The target is a DUF7079 family protein, with this sequence: MMMSQINLNKRKPVWVALSDLFLDTDVTRYYENIVRVCVESDYSPEEIRLILFDEVAPAVSKNLLSVAGEWSGFDKGWLIEEIIRGIRRKKPFFGFLNKWTKTIGIKHYLKEHWSVLEPRIVALRDGA

The starting minibinder, our first parent, is: SEEDDIAITIFHLRIARQFLIDLKKEYPSLKKEIEKLIKRLDKLIKEIIEKKKIDEKETIEIFKMATKLKKKAEEIDKQ

Structure prediction before any mutation:
């Protein structure tokens, strides 16, 4: 994804909402807000999945590995800058890692969350 | 930054590690090959943390070996 193709006003609220999945706390309490923001965004469920896995997770996934990780919310300015930095990264090595994780390894950390979020987004879009 | 790159790399390696643990549970005939790869993966994580430097070639090789093990598991399913 090239930066010139991203509508930042549309994208930033989705980035912030999805980042809550990476806080060191019980993140299920954020599901309703995540679903609401994603439905309001006009992004398709597949686009949201790609934003989560390709843009948000690479920027903040390290928080899941820290003993003293962020638990109350990422600083929004920092978060947006870190995500943009990751999108601009062009190293083939990280492209390979992201592809493997998405296609083969995806499921463990995000499987349960996405399996709850995706049906809710689809249902609200169809019922709305 | 180099610290972010290291954290991202270790994140992916730990996902691969869990994938291999799950694969081992489902495919006991692959147990020894999987455990050997997990041991190699744990050594790589330790070296990356200690040296604060990513060994990209070894990292790619570990993921390629994990893919090969997935393919062997798929072959077992066809039997």
């Amino acid at each position: 994804m090239m930066m010139s193709q991203i509508n930042l006003n549309k994208r930033k609220p989705v980035w912030v909402a999805l980042s809550d999945l990476f806080l060191d706390t019980d993140v299920t309490r954020y599901y309703e807000n995540i679903v609401r923001v994603c439905v309001e965004s006009d992004y398709s469920p597949e686009e949201i999945r790609l934003i989560l896995f390709d843009e948000v997770a690479p920027a903040v996934s390290k928080n899941l590995l820290s003993v003293a990780g962020e638990w109350s919310g990422f600083d929004k300015g920092w978060l947006i800058e870190e995500i943009i930095r990751g999108i601009r990264r062009k190293k083939p090595f990280f492209g390979f890692l992201n592809k493997w994780t998405k296609t083969i390894g995806i499921k463990h950390y995000l499987k349960e969350h996405w399996s709850v979020l995706e049906p809710r987004i689809v249902a609200l879009r169809d019922g709305a | 930054s180099e610290e972010d790159d290291i954290a991202i790399t270790i994140f992916h390696l730990r996902i691969a590690r869990q994938f291999l643990i799950d694969l081992k549970k489902e495919y006991p005939s692959l147990k020894k090959e999987i455990e050997k790869l997990i041991k190699r993966l744990d050594k790589l994580i330790k070296e990356i943390i200690e040296k604060k430097k990513i060994d990209e070639k070894e990292t790619i090789e570990i993921f390629k070996m994990a893919t090969k093990l997935k393919k062997k598991a798929e072959e077992i399913d066809k039997q």

Every structure and every effect on binding described here comes from computation, not experiment.

Q: Do the edits F19->Y and A66->K make this binder stickier to the target?

A: No, it is predicted to be far less sticky. In the parent, F19 on helix 1 and A66 on helix 3 both rest against target W100, and F19 also meets target I104. The new design has no reliable placement, perhaps because a hydroxyl and a charge suit this greasy patch poorly.

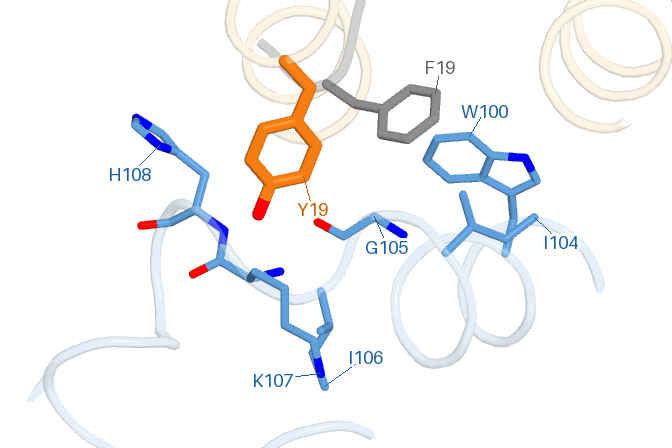
F19->Y laid onto the parent's pose, with the old side chain gray, the new one orange, and target residues including W100 and I104 blue. Each close-up shows one of several predicted models, with close polar atoms joined by dashes; the discussion ignores those that don't recur across predictions.

Q: Are D5->E and H12->S bad news for binding?

A: Yes, predicted binding is weaker, and the pose becomes uncertain. On the parent's helix 1, D5 forms a salt bridge with target R89, while H12 hydrogen-bonds to target N98 and T101. Glutamate keeps the charge but reaches farther, and serine fills less space than a ring, so either could be responsible.

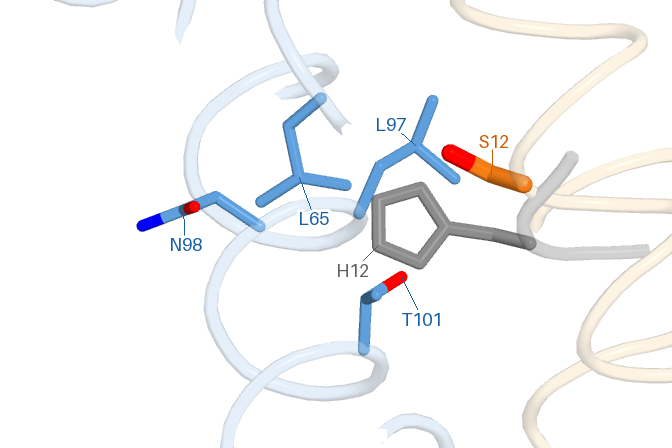
H12->S beside target L97, N98 and T101.

Q: Should the Q18->E design bind worse than the parent?

A: No, it is expected to bind about the same, and the parent stays. Both side chains only graze target H108 from helix 1, so the added charge probably has little to act on.

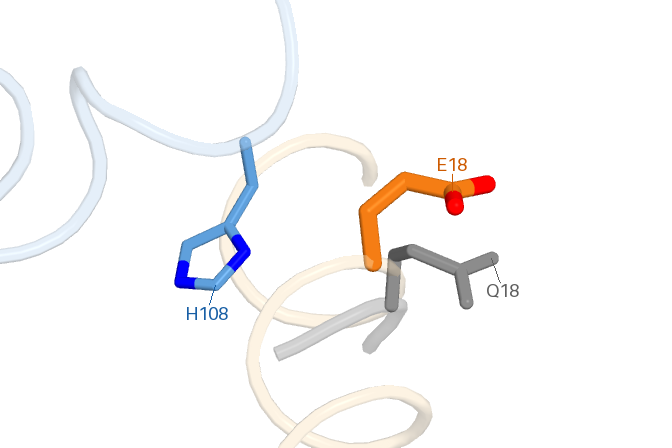
Q18->E beside target H108.

Q: Do H12->Y, R14->E and I15->K make the binder stickier?

A: No, the modelled grip is weaker, with no dependable pose. The parent's H12 lies against target L97, N98 and T101, its R14 against target L65, and its I15 against target T101, G105 and Y109. Burying a lysine there may be costly, but the three edits cannot be judged separately.

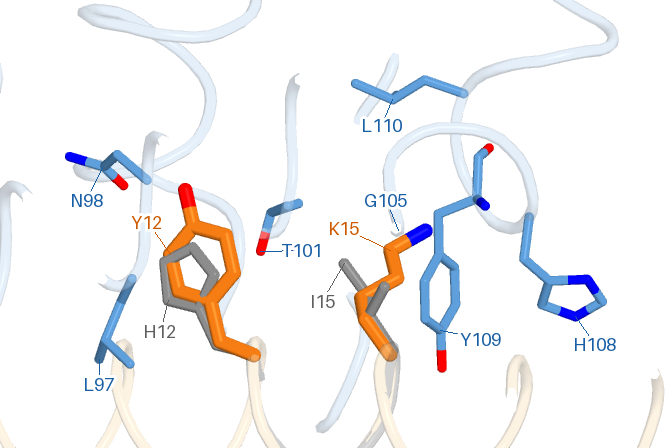
H12->Y and I15->K laid onto the parent's pose, near target N98, T101 and Y109.

Q: Is D5->A, on its own, bad news?

A: Yes, binding is predicted to suffer, and the binder's placement becomes unclear. Alanine cannot replace the salt bridge to target R89 and offers less surface to target F94, which suggests that the aspartate helps anchor this end of helix 1.

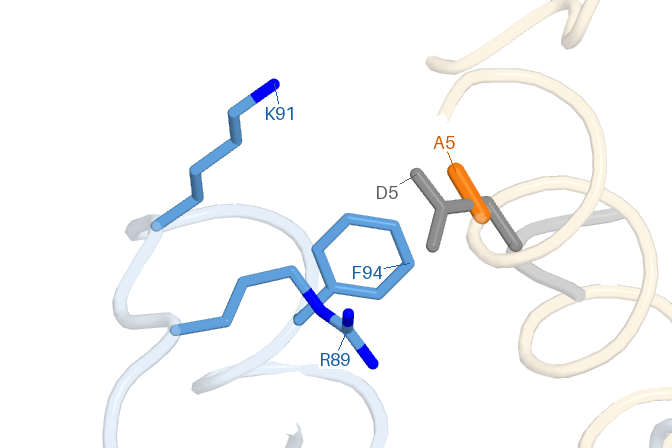
D5->A beside target R89, K91 and F94.

Q: Should a design with D4->I, Q18->R and F63->Y bind worse than the parent?

A: No, predicted binding is about level, so we keep the parent. Binder position 4 loses its salt bridge to target K62 but also escapes the like charge of target E82, and these may cancel. R18 finds no lasting partner. On helix 3, Y63 still covers target F96, L97 and W100, though a backbone hydrogen bond to W100 goes. Binder R14 and T67 also let go of target L65 and I104, respectively.

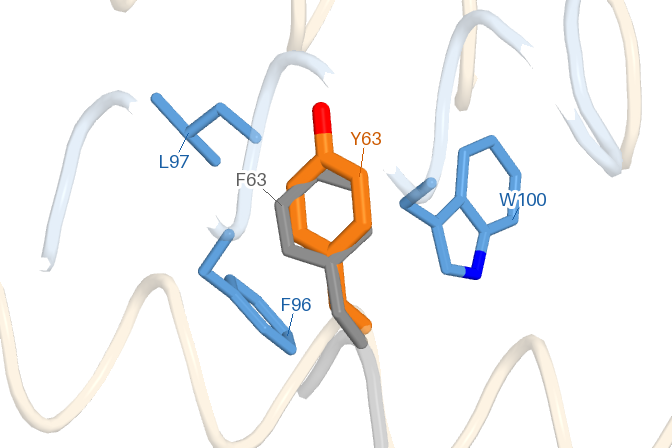
F63->Y beside target F96, L97 and W100.

Q: Do H12->V and E56->F give a stickier binder?

A: No, it is predicted to be far less sticky, with no trustworthy pose. Valine cannot make the histidine's hydrogen bonds and fills less room beside target L97, N98 and T101. Binder E56, on helix 3, leans on target F93, so its replacement may share the blame.

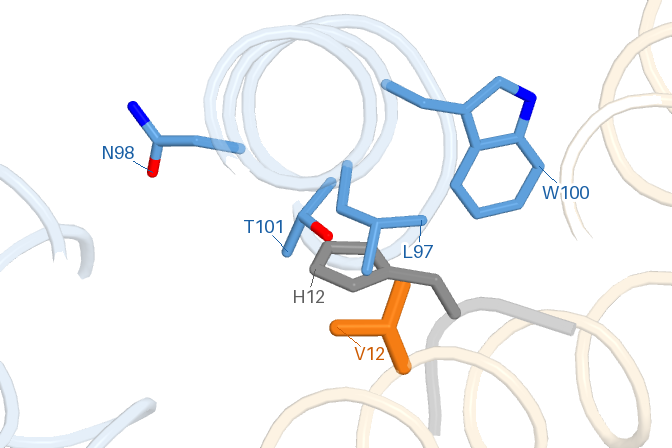
H12->V beside target L97, N98, W100 and T101.

Q: Is D4->Y bad news for binding?

A: No, it is good news: predicted binding improves, and this design becomes the parent. Near the start of helix 1, D4 pairs with target K62 but sits close to the target's negative E82. Tyrosine instead lies against target G86 and R89, plausibly trading mixed electrostatics for broad packing. Farther along, binder D22 gains a salt bridge to target K111.

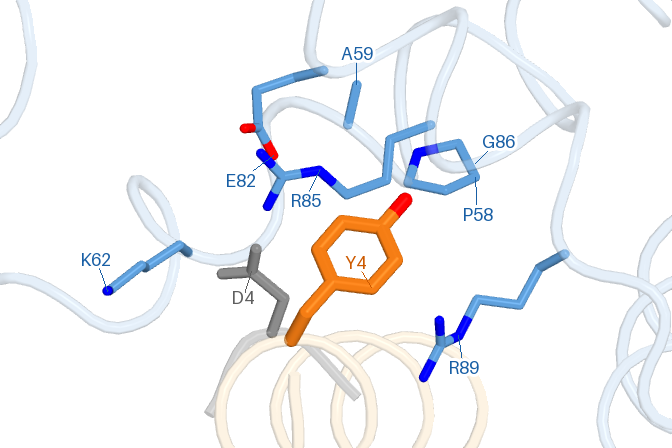
D4->Y among target K62, E82, G86 and R89.

Q: Should the design with D5->G, F11->Y and I60->F bind worse than this new parent?

A: Yes, far worse by prediction, and no clear pose emerges. Glycine removes D5's salt bridges, now to both target R89 and K91, and may loosen the helix. Binder F11, nestled among target A57, P58, S61, L64 and Y109, gains a hydroxyl, while position 60 grows bulkier beside target F93 and F96. Any of these could contribute.

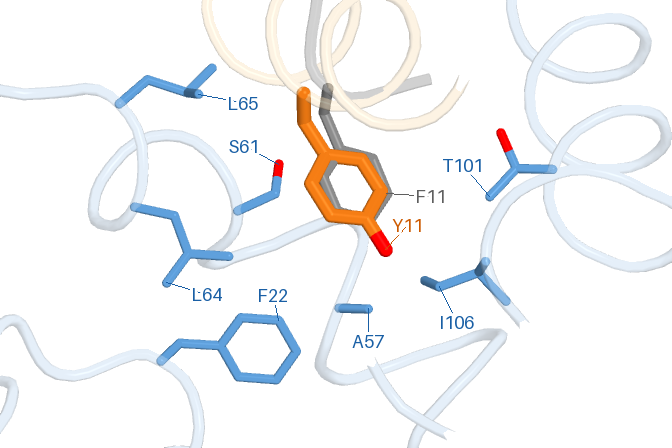
F11->Y beside target A57, S61 and L64.

Q: Does A16->V make the binder stickier?

A: No, computed binding is far weaker, and the pose is unresolved. A16 on helix 1 sits directly against target W100. There is probably no room for valine's two extra methyl groups, and valine is also less comfortable in a helix.

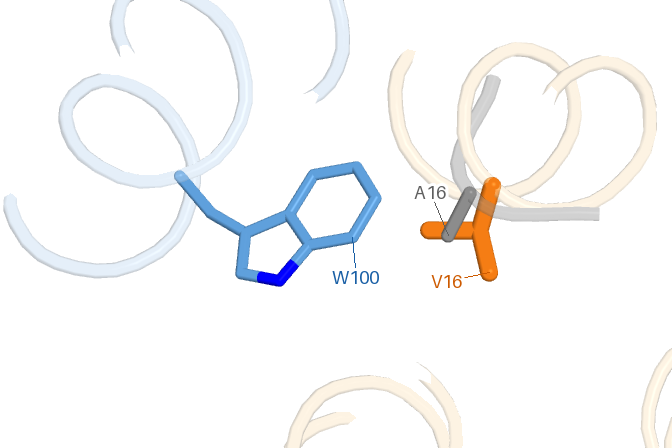
A16->V beside target W100.

Q: Is I60->M bad news?

A: No, the prediction is neither good nor bad, and the parent stays. Methionine touches target F93 and F96 just as isoleucine does, so one greasy side chain seems to stand in for the other on helix 3.

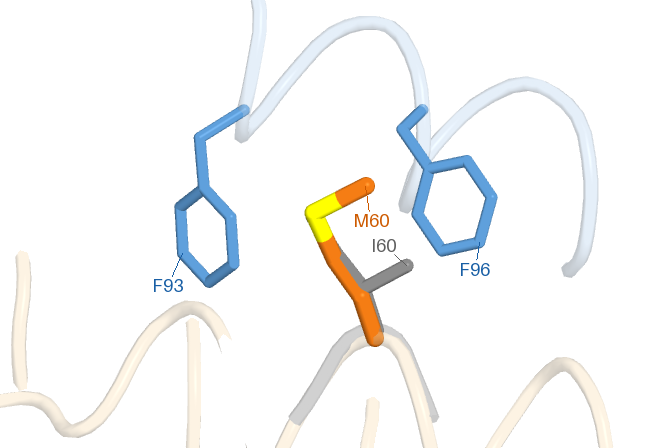
I60->M beside target F93 and F96.

Q: Should the D5->S design bind worse than the parent?

A: Yes, it is expected to bind worse. Serine keeps contact with target F94 but loses both salt bridges, and the binder shifts. Its Y4 trades target R89 for I83, while its I8 and F11 leave target P58 and A57, respectively. The aspartate apparently helps hold the helix in register.

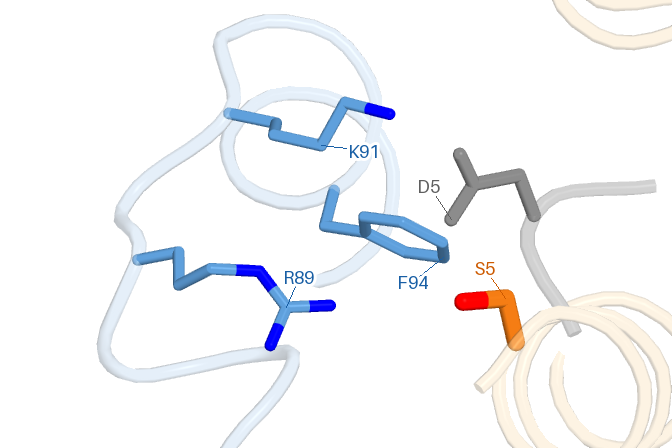
D5->S beside target R89, K91 and F94.

Q: Do D5->W, R14->M and F63->Y make the binder stickier?

A: No, it is modelled as far less sticky, without a convincing pose. The parent's R14 only brushes target L64 and L65, and we have already seen Y63 cover the same target residues as F63. Suspicion falls on losing D5's salt bridges, though this design does not isolate that edit.

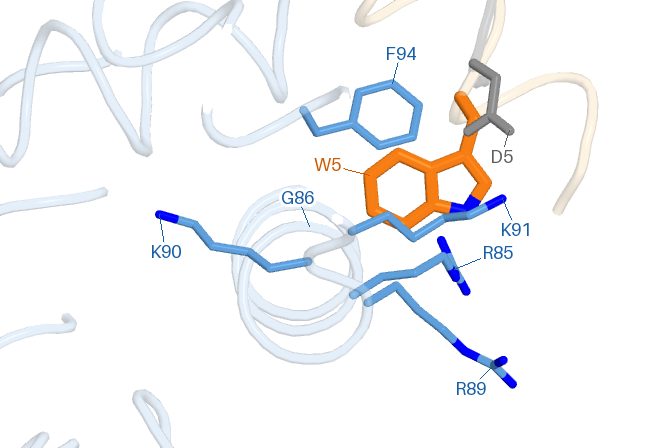
D5->W among target R85, R89, K91 and F94.

Q: Is D5->L bad news for binding?

A: Yes, very bad news: predicted binding falls sharply, and the placement is uncertain. Leucine branches much like aspartate but offers no charge to target R89 and K91. Greasiness near target F94 appears to be no substitute.

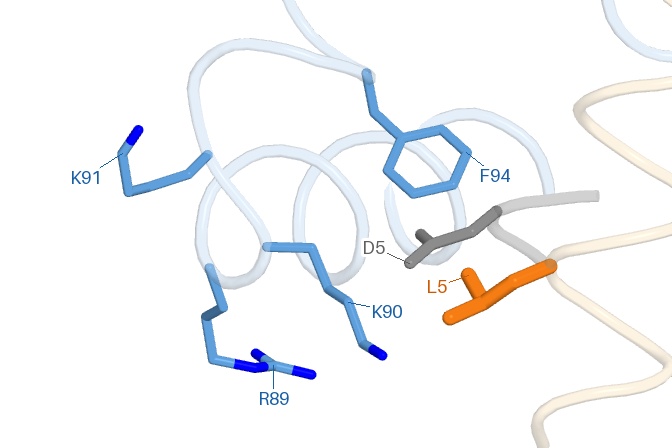
D5->L beside target R89, K91 and F94.

Q: Should a design with A7->S, I8->R and H12->Y bind worse than the parent?

A: No, it is predicted to bind far better, and it becomes the parent. Where A7 hardly reaches the target, S7 hydrogen-bonds to the backbone of target P58, A59, V60 and S61. R8 keeps the isoleucine's contacts with target P58 and F94 and adds a backbone-to-backbone hydrogen bond with P58. Y12 keeps the hydrogen bond to target N98, loses the one to T101, and extends its packing to F94.

Binder S1 also gains a hydrogen bond to target R89, and Y4 reaches target P58 and A59. The serine is a tempting explanation, but the credit belongs to the set. H12->Y also appears in an earlier, weaker design, so an edit should not be condemned by its company.

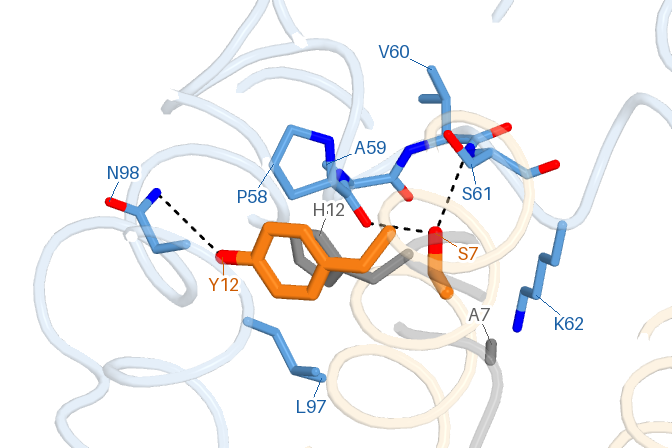
H12->Y and A7->S with target P58 through K62, L97 and N98.

Q: Do I15->V and I60->Q make the binder stickier?

A: Yes, it is predicted to be far stickier, and both edits are kept. V15 stays against target T101, G105 and Y109 but leaves F53, while Q60 holds target F93 but leaves F96. Binder F11 gains target T101, and binder R14 and Q18 gain target Y109. Meanwhile, binder S1, R14 and A66 lose target R89, L64 and W100, respectively. The smaller valine may let helix 1 settle closer, but the contacts do not clearly explain so large a gain.

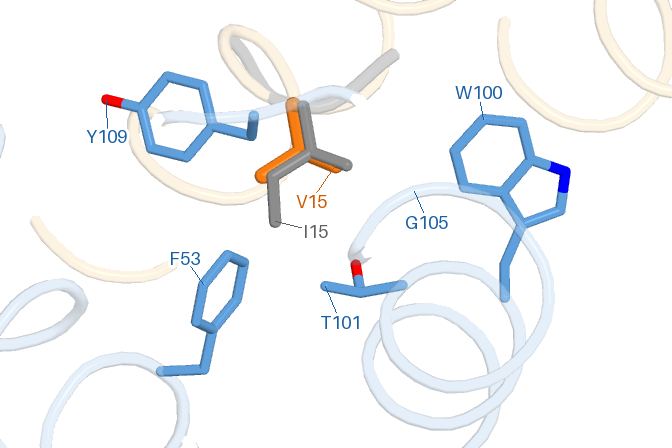
I15->V among target F53, T101, G105 and Y109.

The best design overall carries D4->Y, A7->S, I8->R, H12->Y, I15->V and I60->Q, and is predicted to bind far better than the start, in a well-defined pose: SEEYDISRTIFYLRVARQFLIDLKKEYPSLKKEIEKLIKRLDKLIKEIIEKKKIDEKETQEIFKMATKLKKKAEEIDKQ

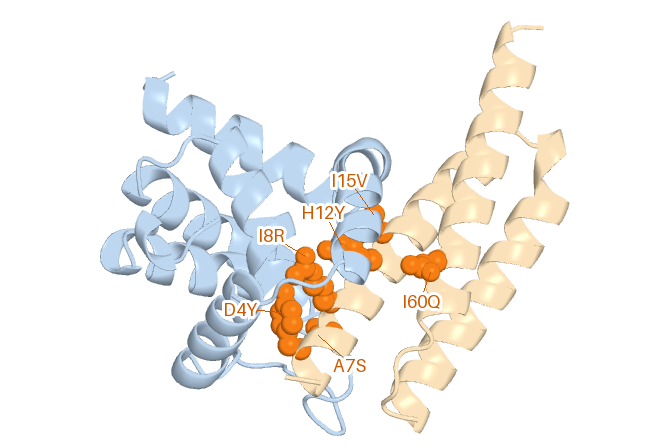
The final complex, with the target pale blue, the binder pale orange, and side chains that differ from the start as orange spheres.

So what does this target want? Near the start of the binder's helix 1, the predictions favor tyrosine at 4, against target G86 and R89, and aspartate at 5, paired with target R89 and K91. As a group, they favor serine at 7 to bond with the target backbone from P58 to K62, arginine at 8 across target P58 and F94, and tyrosine at 12 against target F94, L97, N98 and T101. Valine at 15 and glutamine at 60 are favored as a pair.

The modelled interface also rests on aromatic packing: binder F11 against target P58 and Y109, and binder F19 and F63 around target W100, with a small alanine at 16. Binder D22 adds a salt bridge to target K111, while positions 18 and 60 appear tolerant.

The predictions argue against replacing D5 or putting a branched side chain at 16. Less certainly, since those edits come in groups, they also disfavor small residues at 12, lysine at 15 or 66, and a hydroxyl on F11 or F19.